# Shaping a minibinder against a bacterial N-acetyltransferase

The starting design is a 94-residue minibinder that rests two helices, a pair of strands and a loop against [ribosomal protein bS18]-alanine N-acetyltransferase from Gammaproteobacteria. However plausible, the structures and binding effects described here are computed predictions, not measurements.

Target sequence: MAVRAAVPGDEVELAALDSLVNPSPWTAEQFVDACREQEDRYECALVMVCDEQPEGFVVYSRVLDEACIHNIAIRPAMQGAGLGQLLLTAALARLREAGAARCYLEVRESNMAAIGFYRRLGFESGGVRRNYYTTAAGREDAVLMSRQLIEQEC

Starting binder: SREERLEALLERSYRIIAFLLEELGSLFYQEGGRLYEVRSTDEIPDIRAVILILQRRARLHRRQEGAGDPRVPKGFDPEEARELIREFNRVLAE

Co-folded model of the target and the binder:
């Protein structure tokens, strides 16, 4: 099991992986920016591989000193073994090294497991965005969470 | 001409933001762990807030773009916002 940066050509497999776990799966086209090899790219992704097969990913970005987690997925059969924590921790380290001071994310209000996961990794709730997610019954709120990546500069 | 490029990016950004404000009534950005609301372009304090508003809209509207999600105003293109963010990153890194 190894973690590497996403590269051009990964888009289809990441989309396939996302479709297994994401209620609103990204298309391959939506992964293109994260798979770029340009220095000015906005989005980055880390891919967890086993025998060269993608088993999970995290997509993140940094603008100024603010960072975001855009999407994270672990193949269902691989869930429950701390792989999401490993991926997210690796992304946060990369973001910290790049100068990000705070990282933000959004999660469905009903996704108590994910909220708990993020809290264990130091994220705290900072607000709610009403009706951000579409459901069969209408819409669902997003919980806004963030964490500090660096302490006050010394 | 760095300033000229920033001004062009800001002009494009303000056109998008003004459209979104007309359609949605308010926009938001996060800074320092807090959520800030703006209801007009006059309430946007600086270039940093402009960029963060665009980032947030691009992030929030990534879902269901091809399915006609009513939360994505018809005239808003999240990919254009992402391109503006990349260009801001390019210019500000100089």
């Amino acid at each position: 099991m190894a973690v590497r940066a996403a590269v051009p050509g990964d888009e289809v497999e990441l989309a396939a992986l996302d479709s297994l776990v994401n209620p609103s799966p990204w298309t391959a086209e939506q992964f293109v920016d994260a798979c770029r090899e340009q220095e000015d790219r906005y989005e980055c992704a880390l891919v967890m591989v086993c025998d060269e097969q993608p088993e999970g990913f995290v997509v993140y970005s940094r603008v100024l000193d603010e960072a975001c987690i855009h999407n994270i997925a672990i193949r269902p059969a691989m869930q429950g073994a701390g792989l999401g924590q490993l991926l997210l921790t690796a992304a946060l380290a990369r973001l910290r090294e790049a100068g990000a001071a705070r990282c933000y994310l959004e999660v469905r209000e009903s996704n108590m497991a994910a909220i708990g996961f993020y809290r264990r990794l130091g994220f705290e709730s900072g607000g709610v965005r009403r009706n951000y997610y579409t459901t069969a019954a209408g819409r669902e709120d997003a919980v806004l969470m963030s964490r500090q990546l660096i302490e006050q500069e010394c | 001409s760095r300033e000229e490029r920033l001004e062009a990016l800001l002009e494009r950004s303000y056109r998008i933001i003004a459209f979104l404000l007309e359609e949605l009534g308010s926009l938001f950005y996060q800074e320092g762990g807090r959520l800030y609301e703006v209801r007009s372009t006059d309430e946007i304090p600086d270039i940093r807030a402009v960029i963060l508003i665009l980032q947030r809209r691009a992030r929030l509207h990534r879902r269901q773009e091809g399915a006609g999600d009513p939360r994505v105003p018809k005239g808003f293109d999240p990919e254009e916002a992402r391109e503006l963010i990349r260009e801001f990153n390019r210019v500000l890194a100089e």

The binder's helix 2 runs across the target's strands, meeting nonpolar V63 and L64 and acidic D65, E66 and E106. Its own strands lie against target Y104, R129 and L144, while helix 3 covers target Y42 and the loop reaches target Y132.

Each round mutates the running best, initially this design, and mutations carry forward only when predicted binding improves.

## The strands and the helix flanks

Round 1 tries Q30R+D69N. Binder Q30 rests on target Y104, and binder D69 grazes target T134. This pair in the binder weakens predicted binding. The arginine adds contact with target L144 and the asparagine brushes target R139, but binder F28 leaves target R129. That loss may contribute, though neither mutation is tested alone.

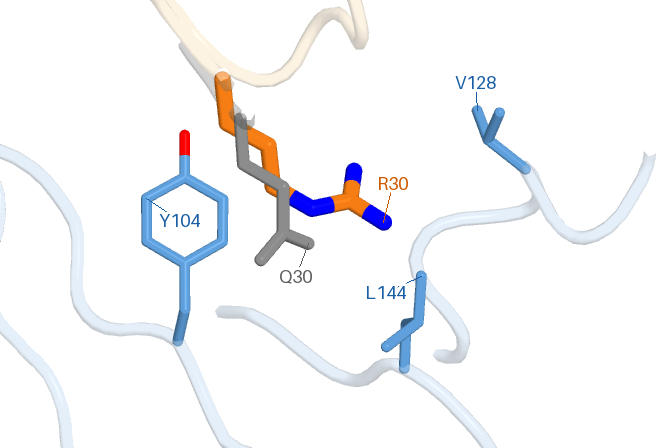
Q30R near target Y104, V128 and L144, with the old side chain gray, the new one orange and target residues blue. Only one of the repeated predictions is pictured each time, with dashes for its possible hydrogen bonds; only those that persist from model to model count as bonds in the text.

Round 2 tries R48K+E79K. Binder R48 lies against target L64 and forms salt bridges with target D65 and E66; binder E79 has no steady partner. Applied to the running best, the pair favors binding in the model and is kept. The lysine at 48 retains those contacts and also packs against target E66, while the one at 79 pairs with target E29. A closer fit, the new charge pair or both could explain the gain.

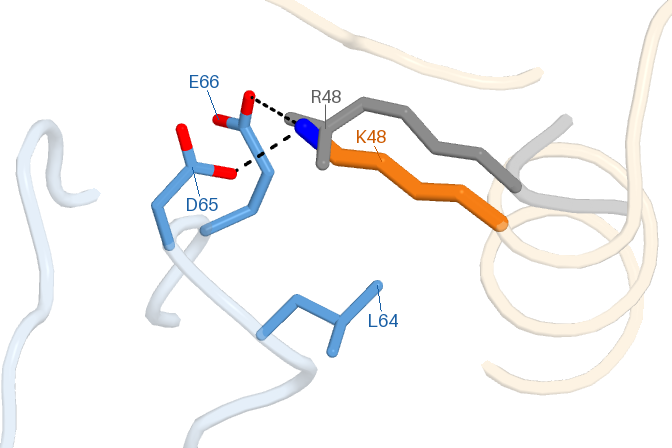
R48K beside target L64, D65 and E66.

Round 3 tries R56E+N89Y. Binder R56 pairs with target E106 near the like charge of target R129, and binder N89 hydrogen-bonds to the backbone of target R62. When the mutations are introduced, the predicted complex is about as tight as before. The glutamate switches partners to target R129, and the tyrosine covers target D40, R41 and Y42 while bonding to target R62. Binder R86 loses packing, so contacts may simply be traded.

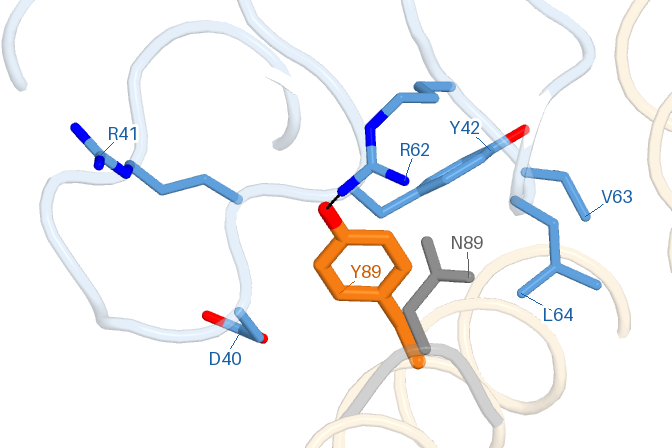
N89Y among target D40, R41, Y42 and R62.

Round 4 tries K79R, replacing the lysine paired with target E29. Predicted binding under K79R is preserved. The arginine finds no steady partner, which suggests that this salt bridge contributes little.

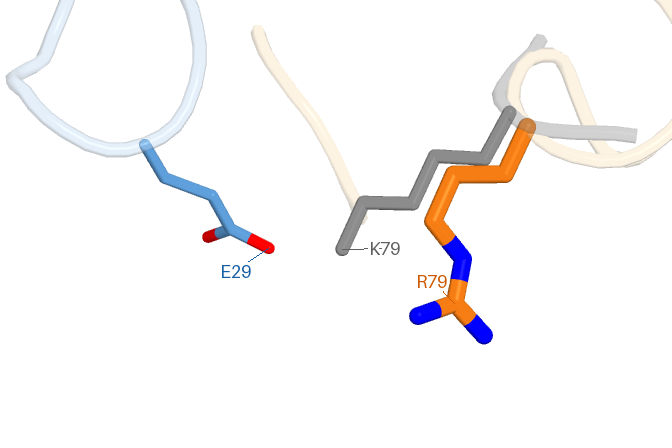
K79R with target E29.

Round 5 tries K48H, where the lysine touches target L64 and bridges to target D65 and E66. This mutation greatly weakens predicted binding. Histidine keeps the leucine contact but loses both salt bridges. Shorter and mostly uncharged at neutral pH, it probably cannot serve this acidic patch as lysine and arginine do.

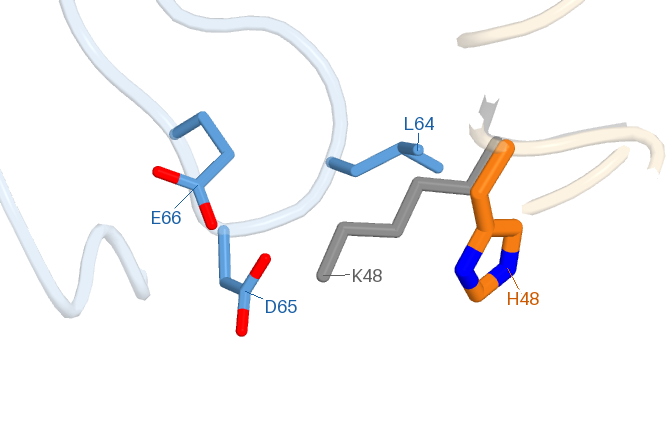
K48H beside target L64, D65 and E66.

## Along helix 2

Round 6 tries Q55H+E65R. Binder Q55 hydrogen-bonds to target Y42 and S61; binder E65 bonds to target S24 and pairs with target R108. Applied to the running best, the pair is predicted to be binding-neutral. The histidine keeps the bond to target Y42 and touches target V63 and C68, while the arginine bonds to target Q30 and the backbone of target P25. The new contacts seem to be worth about as much as the old.

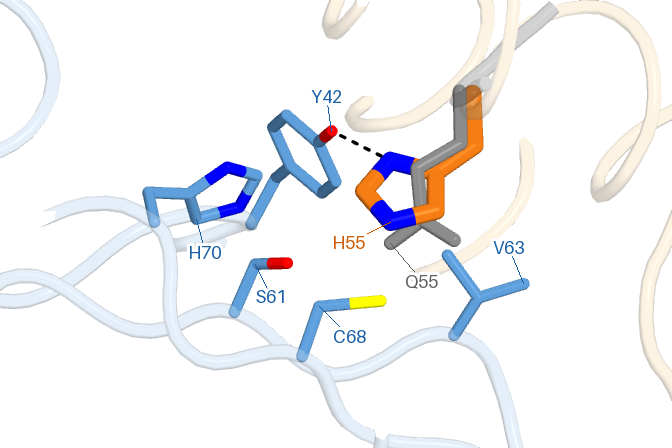
Q55H among target Y42, S61, V63 and C68.

Round 7 tries G66A at a helical glycine with no steady target contact. When G66A is introduced, the modelled complex is tighter, and the alanine is kept. Its methyl group rests on target S24. Alanine also favors a helix more than glycine does, so packing and a steadier backbone may both help.

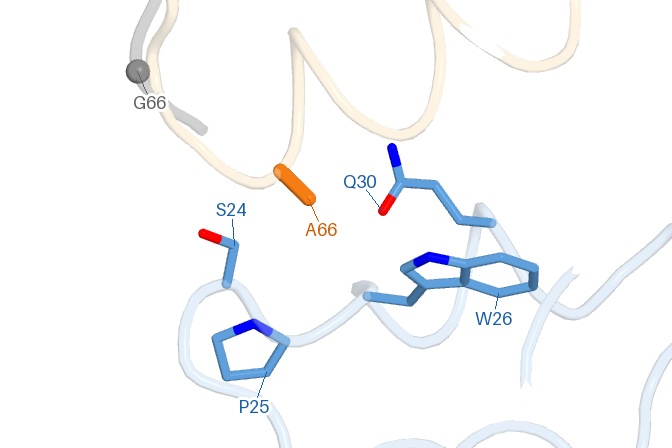
G66A near target S24, P25, W26 and Q30, with the old binder laid onto the new pose.

Round 8 tries I51M+L60R. The isoleucine touches target V63, and the leucine target Y132. Predicted binding under this pair is improved, and both mutations carry forward. Each new residue keeps the old partner, and the arginine adds a hydrogen bond to the backbone of target N131, despite lying near positive target R129. Binder G32 also gains a backbone bond to target E66. These bonds may explain the gain, but the credit cannot be divided between the mutations.

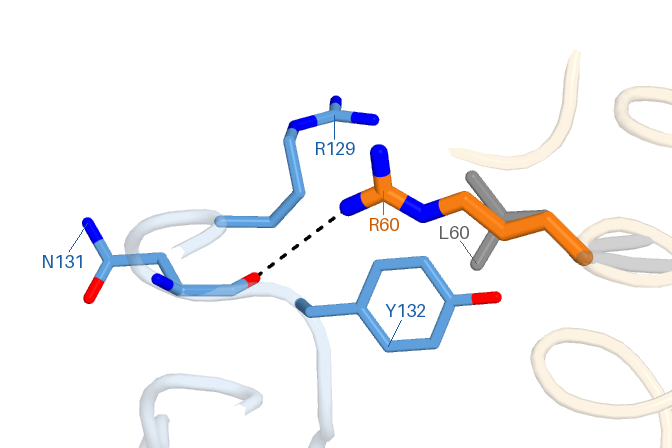
L60R beside target R129, N131 and Y132.

Round 9 tries A66S+R82K. The alanine now touches target S24 and W26; the arginine lies against target Y42 and E43 and pairs with target D33. These mutations leave predicted binding much as it is. Serine keeps the packing and bonds to the backbone of target S24, while lysine pairs with both acids. The extra polar contacts may only repay the cost of shedding water.

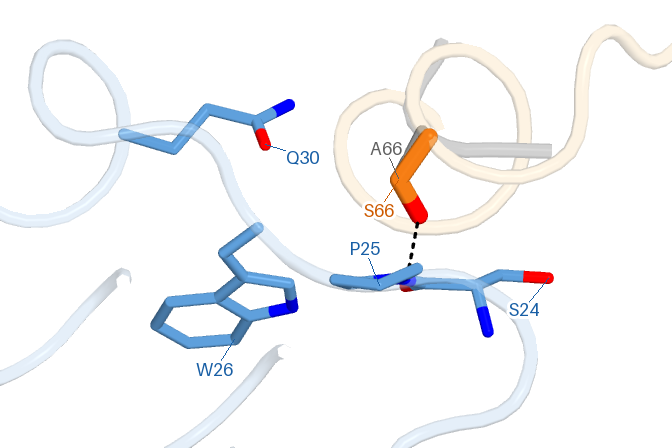
A66S near target S24, P25, W26 and Q30.

Round 10 tries F28N+M51R, replacing residues that rest on target R129 and V63, respectively. Applied to the running best, the pair is binding-neutral in the model. The asparagine hydrogen-bonds to target R129, and the arginine still covers target V63, probably using its nonpolar stem much as methionine uses its side chain.

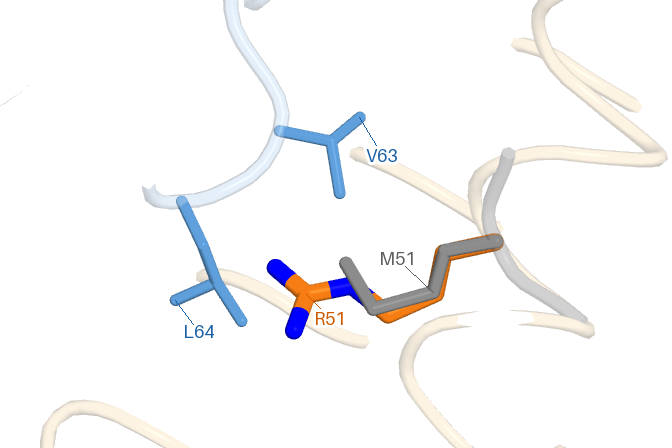
M51R beside target V63 and L64.

Round 11 tries E65L at a glutamate that now only brushes target Q30. When E65L is introduced, predicted affinity is essentially no different. Leucine makes the same glancing contact, suggesting a peripheral position with little chemical preference.

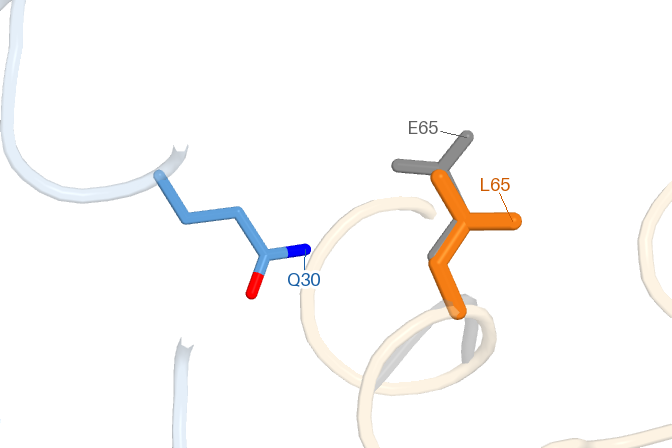
E65L with target Q30.

## Around target E106 and R129

Round 12 tries F28E+R56M. The phenylalanine rests on target R129, and the arginine sits near that residue while pairing with target E106. Computed binding under this pair is preserved. The glutamate bridges to target R129, and the methionine contacts target Y104 and R129. Better charge matching may be offset by the lost bridge to target E106 and the lost backbone bonds from binder G32 and G33 to target Y104.

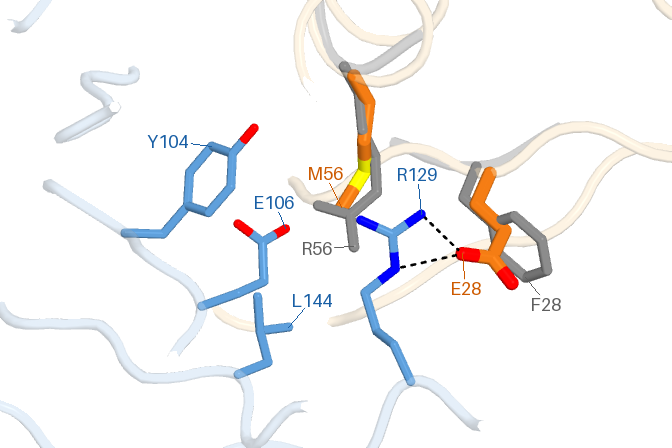
F28E+R56M among target Y104, E106, R129 and L144.

Round 13 tries R56D+R59A. Both arginines pair with target E106, and binder R59 also touches target C68 and H70 and bonds to the backbone of target I69. Together the mutations strengthen predicted binding and are kept. The aspartate bridges to target R129, though it lies near acidic target E106, and the alanine only grazes target H70. With so much contact lost, the result is not readily explained. Relief of crowding among positive side chains is possible, but glutamate made the same bridge in round 3 without a net gain.

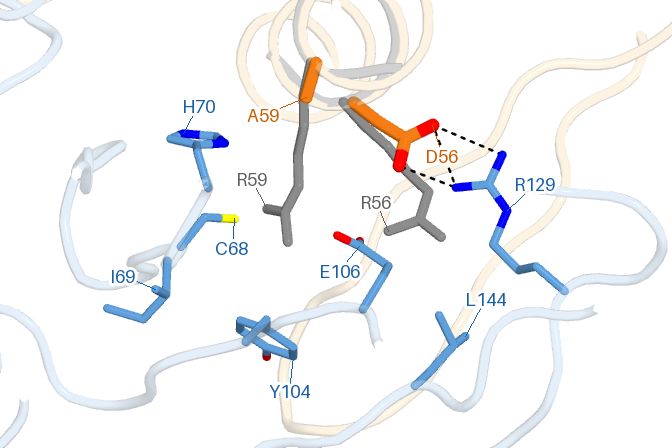
R56D+R59A among target C68, H70, E106 and R129.

## Helix 3 and the target's loops

Round 14 tries K79M, again at the lysine paired with target E29. Applied to the running best, it is predicted to be binding-neutral. Methionine gives up the salt bridge and merely skims target D33, which supports the inference from round 4 that the bridge is dispensable.

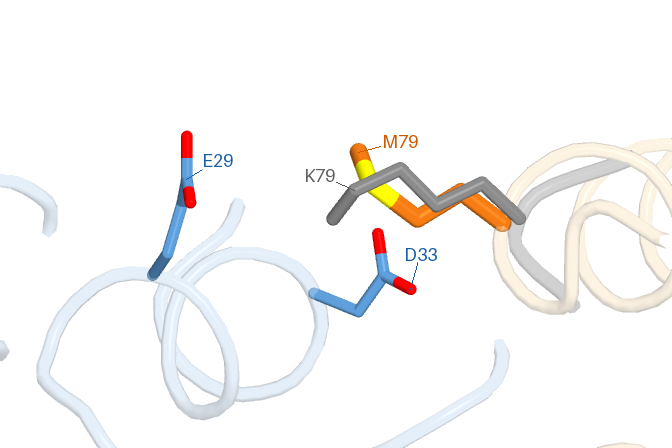
K79M near target E29 and D33.

Round 15 tries G32N+R86V. The glycine bonds through its backbone to target Y104; the arginine lies on target R41 and Y42, near positive target R36. When the pair is introduced, the modelled complex is about equally tight. Asparagine keeps the backbone bond and valine still touches target Y42, so the useful contacts apparently survive.

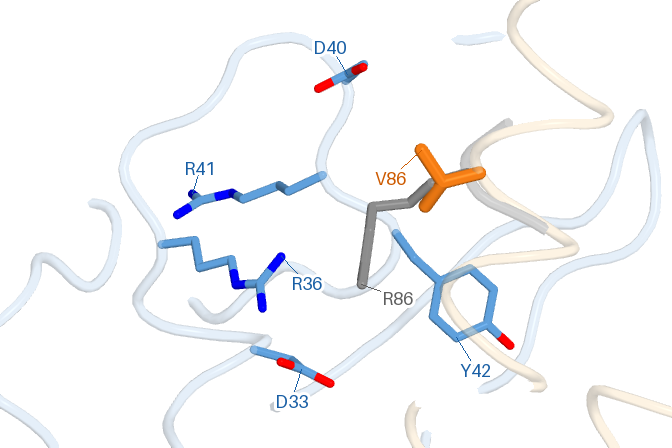
R86V near target R36, R41 and Y42.

Round 16 tries R71E+R82Q. Binder R71 bonds to target T134 and lies against target R139, while binder R82 pairs with target D33 and touches target Y42 and E43. Predicted binding under these mutations is preserved. The glutamate bridges to target R139, and the glutamine retains only target Y42. A salt bridge gained may balance one lost, or neither may matter much.

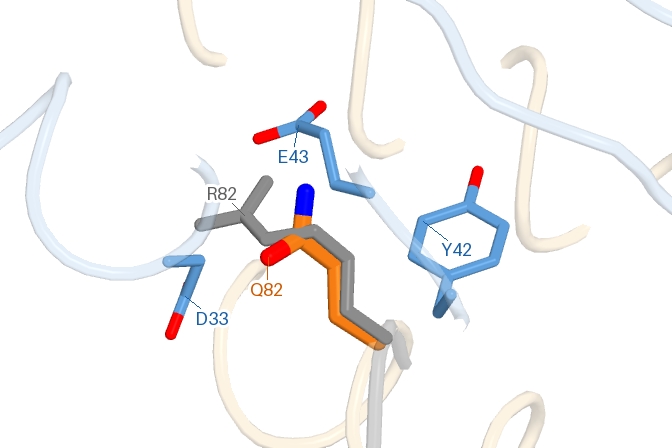
R82Q beside target D33, Y42 and E43.

Round 17 tries R60P+D69E. The arginine bonds to the backbone of target N131 and rests on target Y132, and the aspartate bonds to target T134. This pair sharply weakens predicted binding. The glutamate keeps its hydrogen bond, but the binder shifts: the proline meets target W26 and Q30, and binder R62 loses its hold on both. Proline lacks the backbone hydrogen that a helix needs, so distortion of helix 2 is a likely cause, though the mutation is not tested alone.

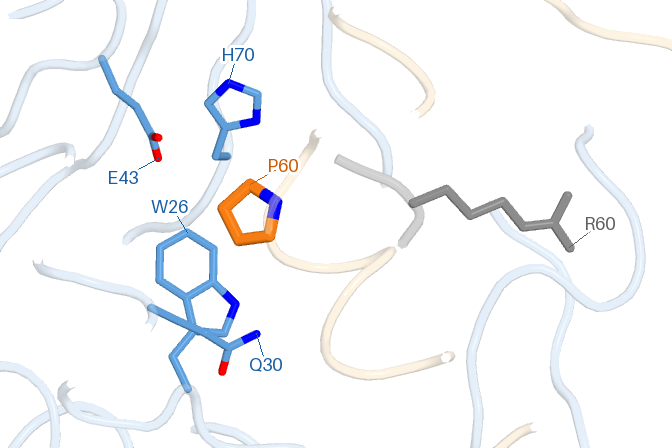
R60P near target W26, Q30, E43 and H70, with the old binder laid onto the new pose.

## The whole interface

The overall best is the design from round 13, carrying R48K+I51M+R56D+R59A+L60R+G66A+E79K. Its predicted binding is far better than that of the start, and its interface is modelled with confidence.

Best binder: SREERLEALLERSYRIIAFLLEELGSLFYQEGGRLYEVRSTDEIPDIKAVMLILQDRAARHRRQEAAGDPRVPKGFDPKEARELIREFNRVLAE

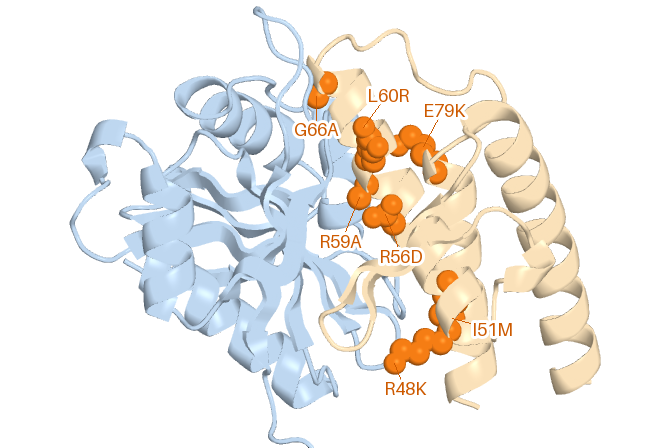
The whole complex, with the target pale blue, the binder pale orange and side chains that differ from the start as orange spheres.

The predictions favor an interface carried by helix 2. The clearest preferences are a positive side chain at binder position 48, facing target D65 and E66, and alanine or serine over glycine at 66, against target S24 and W26. Binder position 51 suits a side chain with a nonpolar stretch to cover target V63. Arginine at binder position 60 is favored together with methionine at 51, and aspartate at 56 together with alanine at 59. In the best design, binder R62 holds target W26, Q30 and E43, and binder R63 supplies the salt bridge to target E106.

On either side, the favored models keep the binder's strands and turn against target Y104 and R129, and helix 3 over target Y42. Binder positions 65 and 79 tolerate varied chemistry, and extra contacts around the rim seldom raise predicted affinity. The predictions argue against losing the charge at binder position 48, against Q30R+D69N as a pair and, by inference, against proline within helix 2.